# Designing a minibinder against a Ligilactobacillus sigma factor

A single tryptophan, the only one in the target sequence, sits on a helix among tyrosines, phenylalanines and basic residues. The target is a Ligilactobacillus sigma factor, or possibly one domain of it, and the design is a 93-residue helical minibinder.

Target sequence: MENQDGFKELLANDTVIYAVLKKLHITKAHNDYDDLVSEGRLLYLKAYTTNQYTGKRRFNYFFTKIYWGLLDYLRKQQRNHDDHFNC

Starting binder: MSKMDEAMEEYNESGKGPAAVAAFINLVKVAVESEDPDDRKFFKDDFSADHLKEILELGKDPIKNRKKLRKVFKEQGDGMAAAFDYLFDENNN

Predicted complex (target, then binder):
Amino acid sequence: MENQDGFKELLANDTVIYAVLKKLHITKAHNDYDDLVSEGRLLYLKAYTTNQYTGKRRFNYFFTKIYWGLLDYLRKQQRNHDDHFNC
Amino acid sequence: MSKMDEAMEEYNESGKGPAAVAAFINLVKVAVESEDPDDRKFFKDDFSADHLKEILELGKDPIKNRKKLRKVFKEQGDGMAAAFDYLFDENNN
């Protein structure tokens, strides 16, 4: 139930995901940009189920949760990338 | 403008390193101590109440207590430990 409503909202307004990517200095030139946007959408839906805020606080809550989640995702991806010359 | 709003904005804008560590500790403090029950739920799915108390105590000196803080984060999972390492990484720009 909550996932369907969160998905409709995400389709209408996903500005927070791109704000997080900007904070992380991740641009469309990044090789994994589309994967990071997709992961951000999953994190948005997770935050939607736990959110108790409206307005500006809601944006900041989603921002914080997506930011932590993308950091986790990037650390996993970085481990895979770092074996390029060191493996 | 609430203290919670200010704490969230400062943390969200802080980046990495000592300022980001301080902003995170402050956000935990403001959330836990807030009169608004919604603010007190901010970290509910991330940390137990006992873990939040540990974060606040250890956060008085996060450099000295870095290993103990990391243990608290890791008890929530490898992803939270990775987020801790990113936040406290002194070698990042």

All structures and binding effects here come from computation, not from experiment. Each round places three mutations in the parent, the best design so far, so their individual effects can only be inferred.

## Round 1: Tyr11 to Trp, Asn12 to Lys, Asp78 to Glu

Binder Tyr11 and Asn12 lie in helix 1 and Asp78 in helix 6. Their contacts are unknown because the starting design has no reliable placement. The mutations are predicted to boost binding greatly, and this variant becomes the parent.

Trp11 packs against target Lys23, Phe63 and Tyr67, with a backbone hydrogen bond to Lys23. Lys12 hydrogen-bonds to target Asn60 and rests on Phe63, while Glu78 grazes target Arg75. The broad indole plausibly anchors helix 1 on this aromatic patch.

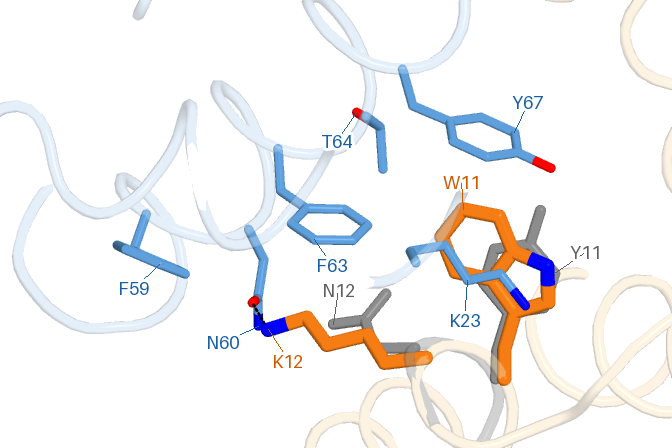
Tyr11 to Trp and Asn12 to Lys near target Lys23, Asn60, Phe63 and Tyr67, with old side chains gray (overlaid on the new pose), new ones orange and target residues blue. The close-ups each come from a single predicted structure, whose polar contacts are dashed; only those that persist from model to model count as bonds in the text.

## Round 2: Asp38 to Glu, Gly59 to Leu, Phe88 to Trp

In binder helix 3, Asp38 lies against target Tyr53 and forms a salt bridge with Arg57. Binder Gly59 and Phe88 make no lasting contact. The predicted effect is negative.

Glu38 touches both target residues but loses the salt bridge, and the other two positions stay off the interface. Binder Phe42 also leaves target Arg57, suggesting that the longer acid disturbs the local fit.

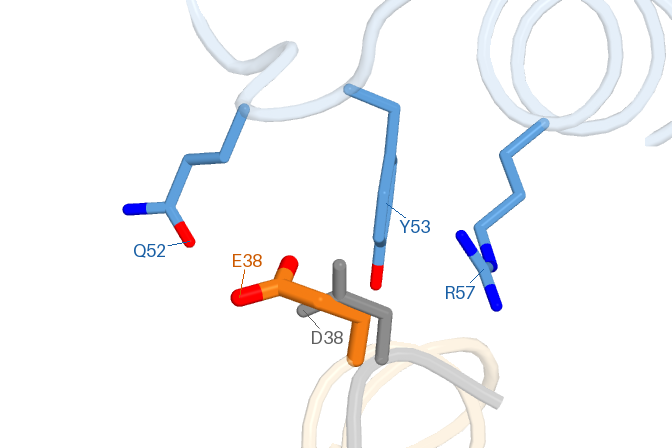
Asp38 to Glu beside target Gln52, Tyr53 and Arg57.

## Round 3: Phe42 to His, Met80 to Leu, Tyr86 to Asp

Binder Phe42, in helix 3, touches target Tyr53, Arg57, Asn60, Tyr61 and Thr64. In helix 6, Met80 meets target Trp68, and Tyr86 covers target Leu24 and Leu71. The modelled interface deteriorates sharply.

No dependable pose remains. Two large rings give way to smaller polar groups, probably removing hydrophobic packing at both ends of the site.

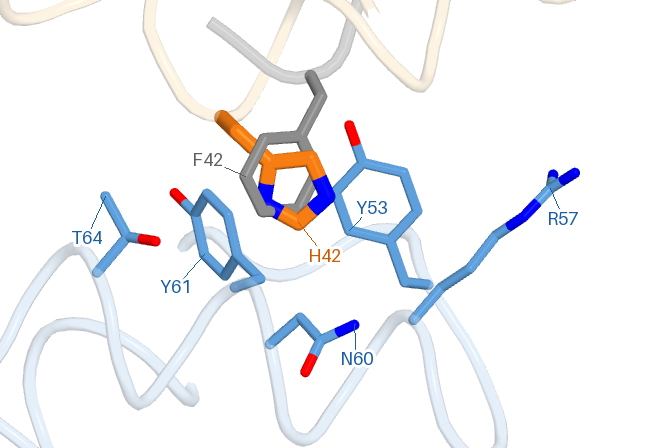
Phe42 to His among target Tyr53, Arg57, Asn60, Tyr61 and Thr64.

## Round 4: Glu9 to Trp, Lys12 to Arg, Lys41 to Tyr

Binder Glu9 brushes target Lys56, Lys12 engages target Asn60 and Phe63, and Lys41 in helix 3 leans on target Tyr53. The set is predicted to diminish binding greatly.

Arg12 keeps the old contacts and adds target Phe59, Trp9 skims Asn60, and Tyr41 moves to Gln52. The cost may lie at target Arg57, which loses its salt bridge to binder Asp38 and its packing with Phe42.

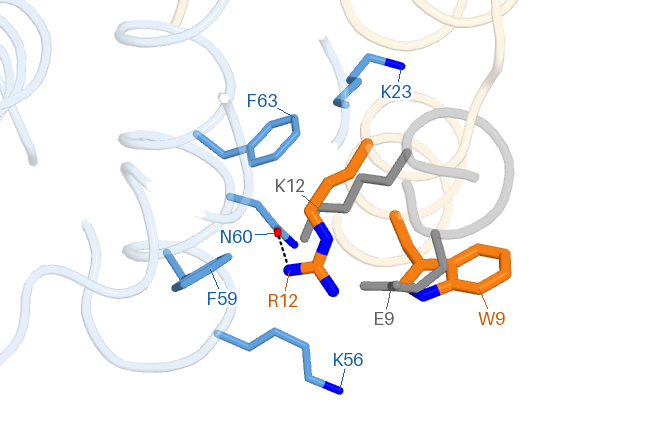
Lys12 to Arg and Glu9 to Trp near target Lys56, Phe59, Asn60 and Phe63.

## Round 5: Trp11 to Pro, Phe42 to His, Ala82 to Asp

Binder Trp11 and Phe42 each span several target residues, and Ala82 in helix 6 touches target Arg75. The predicted effect is strongly negative.

The binder has no trustworthy placement. Proline removes the indole and likely distorts helix 1, while histidine offers less nonpolar surface than phenylalanine.

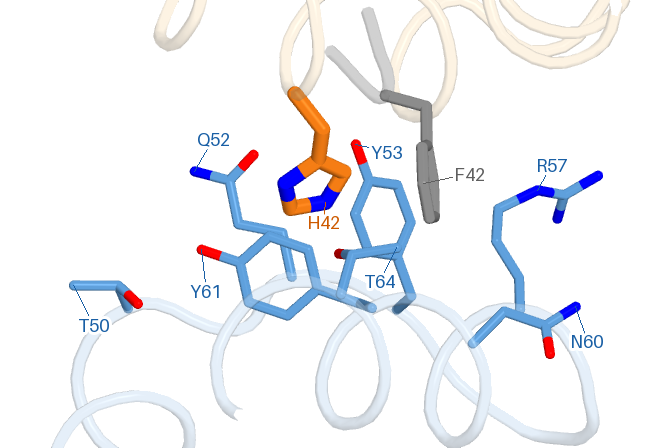
Phe42 to His, overlaid on the parent's pose, near target Tyr53, Arg57 and Tyr61.

## Round 6: Asp5 to Val, Tyr86 to Lys, Leu87 to Ile

Binder Asp5, in helix 1, contacts target Lys56. Tyr86 covers target Leu24 and Leu71, and neighboring Leu87 just reaches target Tyr67. The modelled interface deteriorates.

Val5 keeps its contact and Ile87 finds target Leu71, but Lys86 holds nothing steadily, probably because a charged chain suits the leucines poorly. The binder's Asp38 salt bridge and Phe42 packing with target Arg57 also disappear.

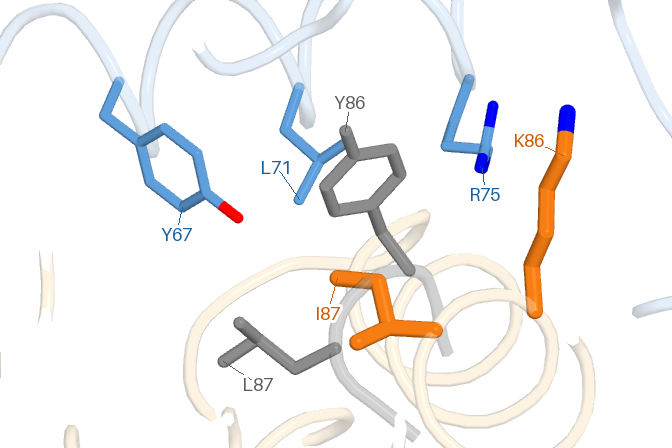
Tyr86 to Lys and Leu87 to Ile near target Tyr67, Leu71 and Arg75, with the parent overlaid on the new pose.

## Round 7: Asp5 to Lys, Asp38 to Glu, Tyr86 to Arg

Binder Asp5 sits by target Lys56, Asp38 pairs with target Arg57, and Tyr86 lies on the two target leucines. Together the mutations are predicted to diminish binding severely.

The pose becomes uncertain. Two new positive charges face an already basic surface, so repulsion may compound the loss of the ring.

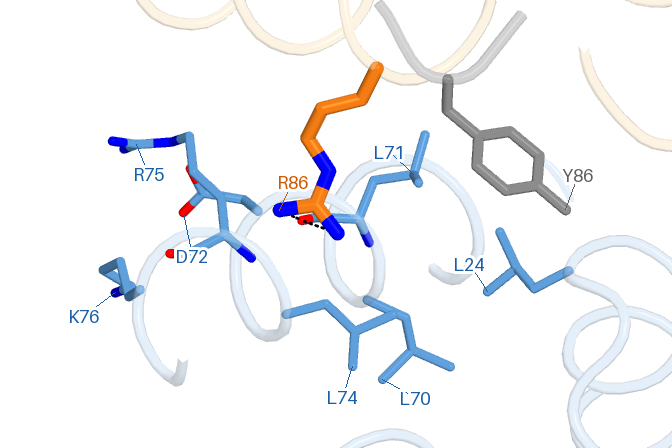
Tyr86 to Arg near target Leu24, Leu71 and Arg75.

## Round 8: Asp5 to Ile, Lys12 to Phe, Asp46 to Thr

Binder Asp5 touches target Lys56, Lys12 hydrogen-bonds to target Asn60, and Asp46 in helix 3 forms a salt bridge with target Lys65. The predicted effect is heavily negative.

No convincing complex emerges. Phenylalanine cannot supply the hydrogen bond, nor threonine the charge, and either loss could matter.

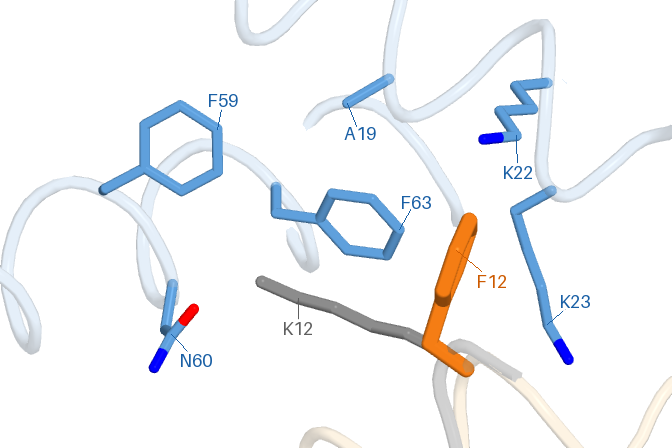
Lys12 to Phe, overlaid on the parent's pose, near target Lys23, Phe59, Asn60 and Phe63.

## Round 9: His51 to Gln, Tyr86 to Phe, Leu87 to Met

Binder His51, in helix 4, has no stable target contact. Tyr86 rests on target Leu24 and Leu71, and Leu87 grazes target Tyr67. The modelled interface improves greatly, making this variant the new parent.

Phe86 keeps both leucines and adds target Tyr67, Met87 settles on target Trp68, and Gln51 stays off the interface. Dropping the hydroxyl may suit this nonpolar patch, while flexible methionine can fit against the indole. Elsewhere, binder Lys16 gains target His25, and Lys41 hydrogen-bonds to target Gln52.

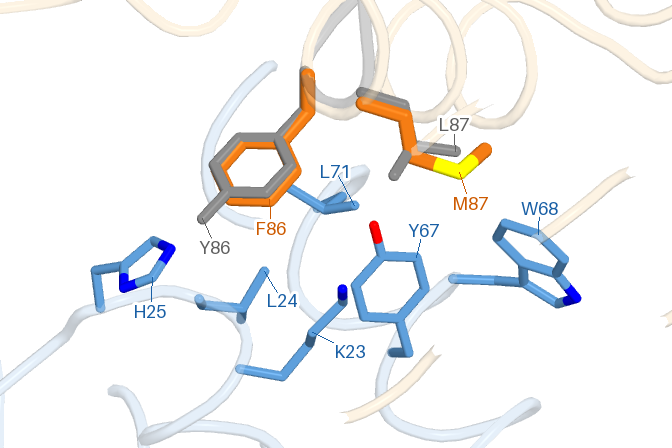
Tyr86 to Phe and Leu87 to Met near target Leu24, Tyr67, Trp68 and Leu71.

## Round 10: Lys12 to Leu, Ser14 to Gln, Asp46 to Phe

Binder Lys12 hydrogen-bonds to target Asn60, and Ser14, in a loop, to target Lys23. Asp46 now pairs with target Lys65 and also hydrogen-bonds to Trp68. The changes are predicted to diminish binding drastically.

The model cannot place the binder with confidence. Hydrophobic side chains at 12 and 46 presumably leave the target's polar groups without partners.

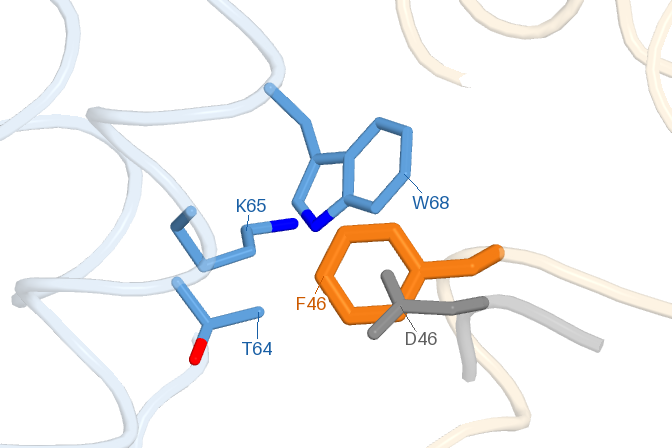
Asp46 to Phe beside target Thr64, Lys65 and Trp68.

## Round 11: Phe24 to Ile, Asp45 to Ile, Ala82 to Val

Binder Phe24, in helix 2, contacts target Trp68. Asp45 in helix 3 hydrogen-bonds to target Tyr61, and Ala82 touches target Arg75. The modelled interface deteriorates badly.

No reliable pose survives. Ile45 cannot accept the tyrosine's hydrogen bond, and three beta-branched residues may also strain the helices.

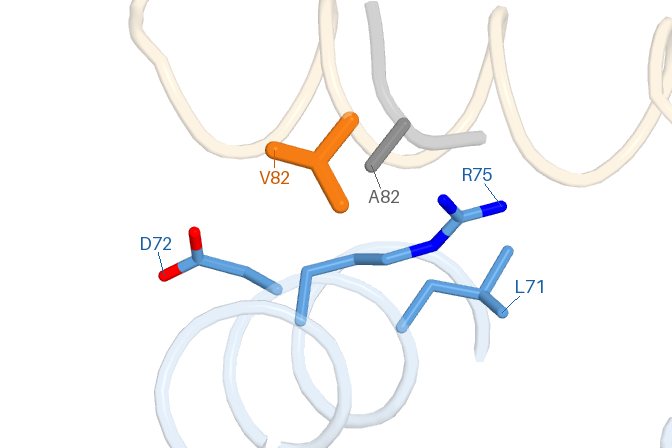
Ala82 to Val near target Leu71, Asp72 and Arg75.

## Round 12: Lys41 to Phe, Phe43 to Ile, Ala83 to Val

Binder Lys41 engages target Gln52 and Tyr53, Phe43 brushes target Thr64, and Ala83 in helix 6 meets target Trp68. The predicted effect is negative and large.

Phe41 spreads over target Tyr53, Arg57, Asn60 and Tyr61, Val83 adds target Leu71, and Ile43 loses contact. Binder Phe42 leaves Tyr53 and Arg57, and Asp38 loses its salt bridge, so the new ring seems to compete with its neighbor for one surface.

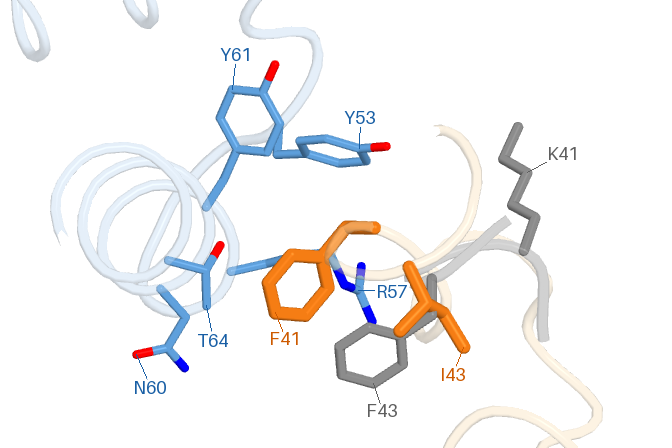
Lys41 to Phe and Phe43 to Ile near target Tyr53, Arg57 and Tyr61, with the parent overlaid on the new pose.

## Round 13: Lys12 to Met, Phe42 to Glu, Met87 to Gln

Binder Lys12 contacts target Asn60 and Phe63, Phe42 fills the patch around target Tyr61, and Met87 lies on target Trp68. This combination is predicted to diminish binding steeply.

Its placement is unresolved. Met12 lacks the hydrogen-bonding amine, and the other two mutations put polar groups where nonpolar packing is probably needed.

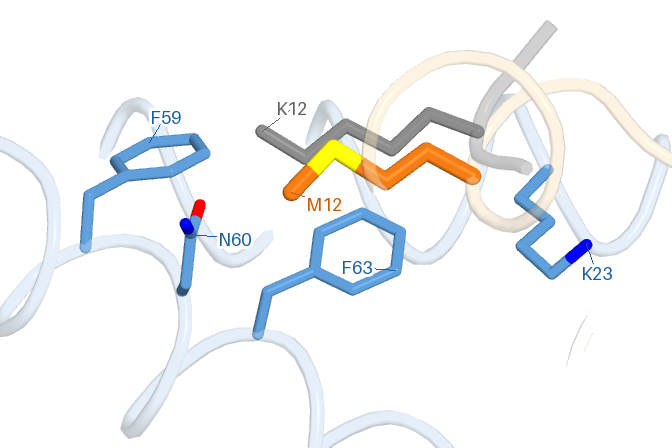
Lys12 to Met near target Lys23, Phe59, Asn60 and Phe63.

## Round 14: Phe24 to Asp, Lys41 to Arg, Phe42 to Trp

Binder Phe24 touches target Trp68, while Lys41 and Phe42 share target Tyr53. The modelled interface deteriorates greatly.

There is no credible pose to inspect. Trp42 may be too bulky, but a charge replacing Phe24 could equally upset the binder's fold.

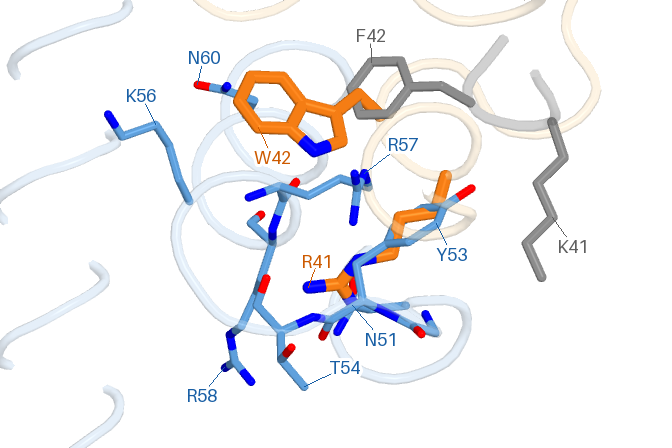
Phe42 to Trp and Lys41 to Arg, overlaid on the parent's pose, near target Gln52, Tyr53 and Arg57.

## Round 15: Phe42 to Tyr, Asp45 to Gly, Asp46 to Ser

Along binder helix 3, Phe42 and Asp45 both meet target Tyr61, and Asp46 holds target Lys65 and Trp68. The predicted effect is sharply negative.

The binder loses its defined position. Removing two acids and adding a helix-weakening glycine could explain this without any contribution from Tyr42.

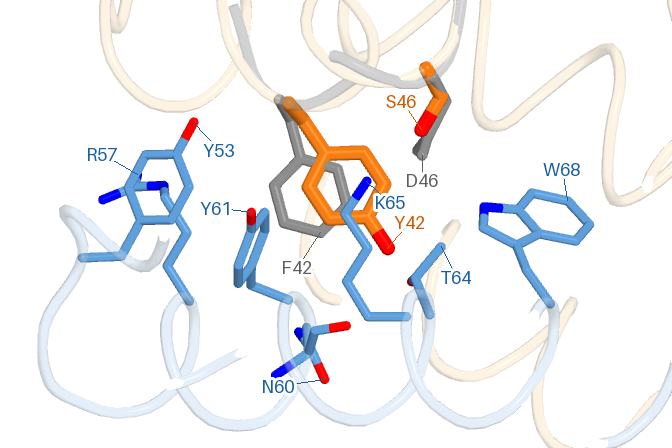
Phe42 to Tyr and Asp46 to Ser, overlaid on the parent's pose, near target Tyr61, Lys65 and Trp68.

## Round 16: Asp39 to Asn, Phe42 to Tyr, Asp45 to Ile

Binder Asp39 forms another salt bridge with target Arg57, Phe42 rests against that arginine, and Asp45 bonds to target Tyr61. The trio is predicted to diminish binding greatly.

Again no pose is dependable. Two acids vanish here too, so the effect of the added hydroxyl at 42 remains unclear.

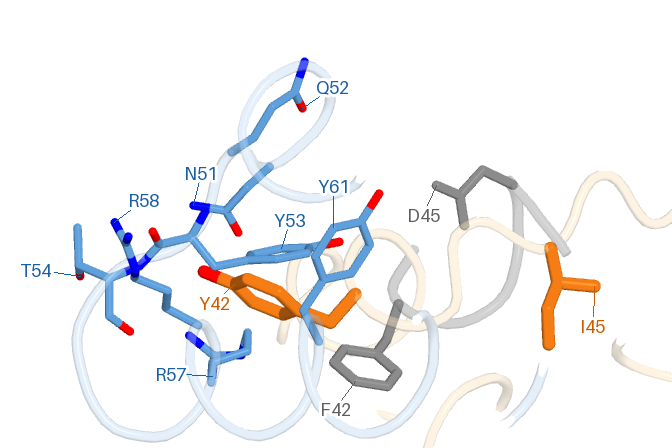
Phe42 to Tyr and Asp45 to Ile, overlaid on the parent's pose, near target Tyr53, Arg57 and Tyr61.

## Round 17: Lys12 to Trp, Ser14 to Trp, Phe24 to Ile

Binder Lys12 and Ser14 hydrogen-bond to target Asn60 and Lys23 respectively, and Phe24 meets target Trp68. The modelled interface deteriorates steeply.

Trp12 covers target Phe59 and Phe63 but drops the Asn60 bond. Trp14 makes a backbone hydrogen bond to Lys23, and Ile24 still touches Trp68. The added bulk may shift the binder, since its Asp38 salt bridge and Phe42 packing with target Arg57 are lost.

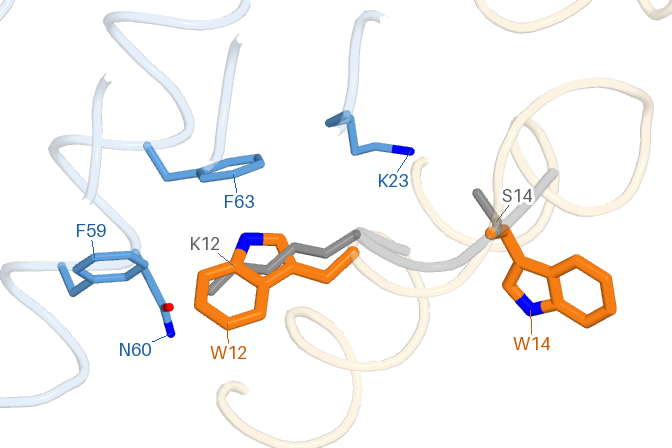
Lys12 to Trp and Ser14 to Trp near target Lys23, Phe59, Asn60 and Phe63.

## Round 18: Asp38 to Thr, Phe86 to Tyr, Met87 to Ile

Binder Asp38 pairs with target Arg57, Phe86 spans target Leu24, Tyr67 and Leu71, and Met87 lies on target Trp68. The predicted effect is strongly negative.

Thr38 touches target Gln52 and Tyr53 but leaves Arg57, which picks up binder Ser2 and Asp5, suggesting a shifted pose. Ile87 reaches target Tyr67, Trp68 and Leu71. Tyr86 hydrogen-bonds to the target Leu24 backbone but keeps only its Leu71 packing, apparently a poor trade.

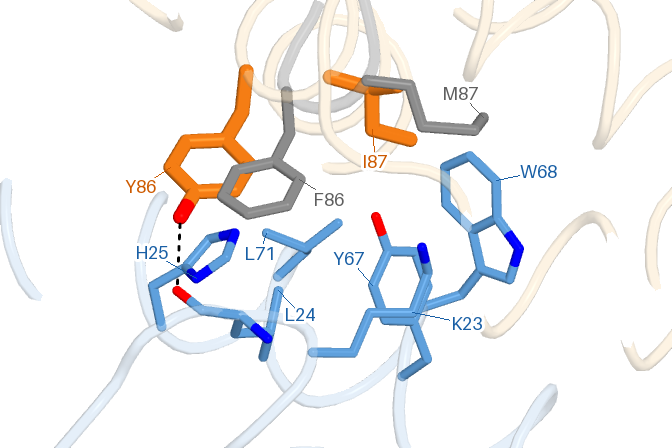
Phe86 to Tyr and Met87 to Ile near target Leu24, Tyr67, Trp68 and Leu71.

## What the target wants from a binder

The best design is the round 9 variant, which also carries the round 1 mutations. Its interface is confidently modelled, and its predicted binding is far better than the start's.

Final binder: MSKMDEAMEEWKESGKGPAAVAAFINLVKVAVESEDPDDRKFFKDDFSADQLKEILELGKDPIKNRKKLRKVFKEQGEGMAAAFDFMFDENNN

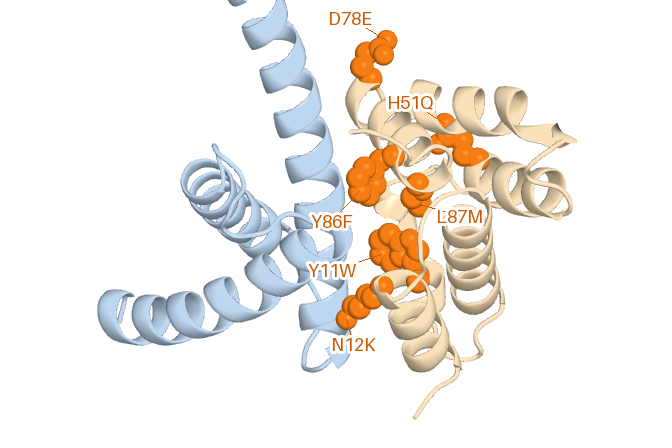
The final complex, with the target pale blue, the binder pale orange and side chains that differ from the start as orange spheres.

The predictions favor three nonpolar anchors on the binder. Trp11 lies on target Phe63 and Tyr67, Phe42 between target Tyr53 and Tyr61, and Phe86 on target Leu24, Tyr67 and Leu71. Binder Phe24, Met80, Ala83 and Met87 surround target Trp68.

They also favor precise polar partners. Binder Asp36, Asp38 and Asp39 pair with target Arg57, Asp45 with Tyr61, and Asp46 with Lys65 and Trp68. Binder Lys12, Ser14 and Lys41 hydrogen-bond to target Asn60, Lys23 and Gln52, respectively.

Although no mutation is tested alone, the predictions argue against replacing Phe42 or Lys12, putting a charge at 86 or a ring at 41, and stripping acids from helix 3. Added bulk is not favored when it costs the binder its hold on target Arg57.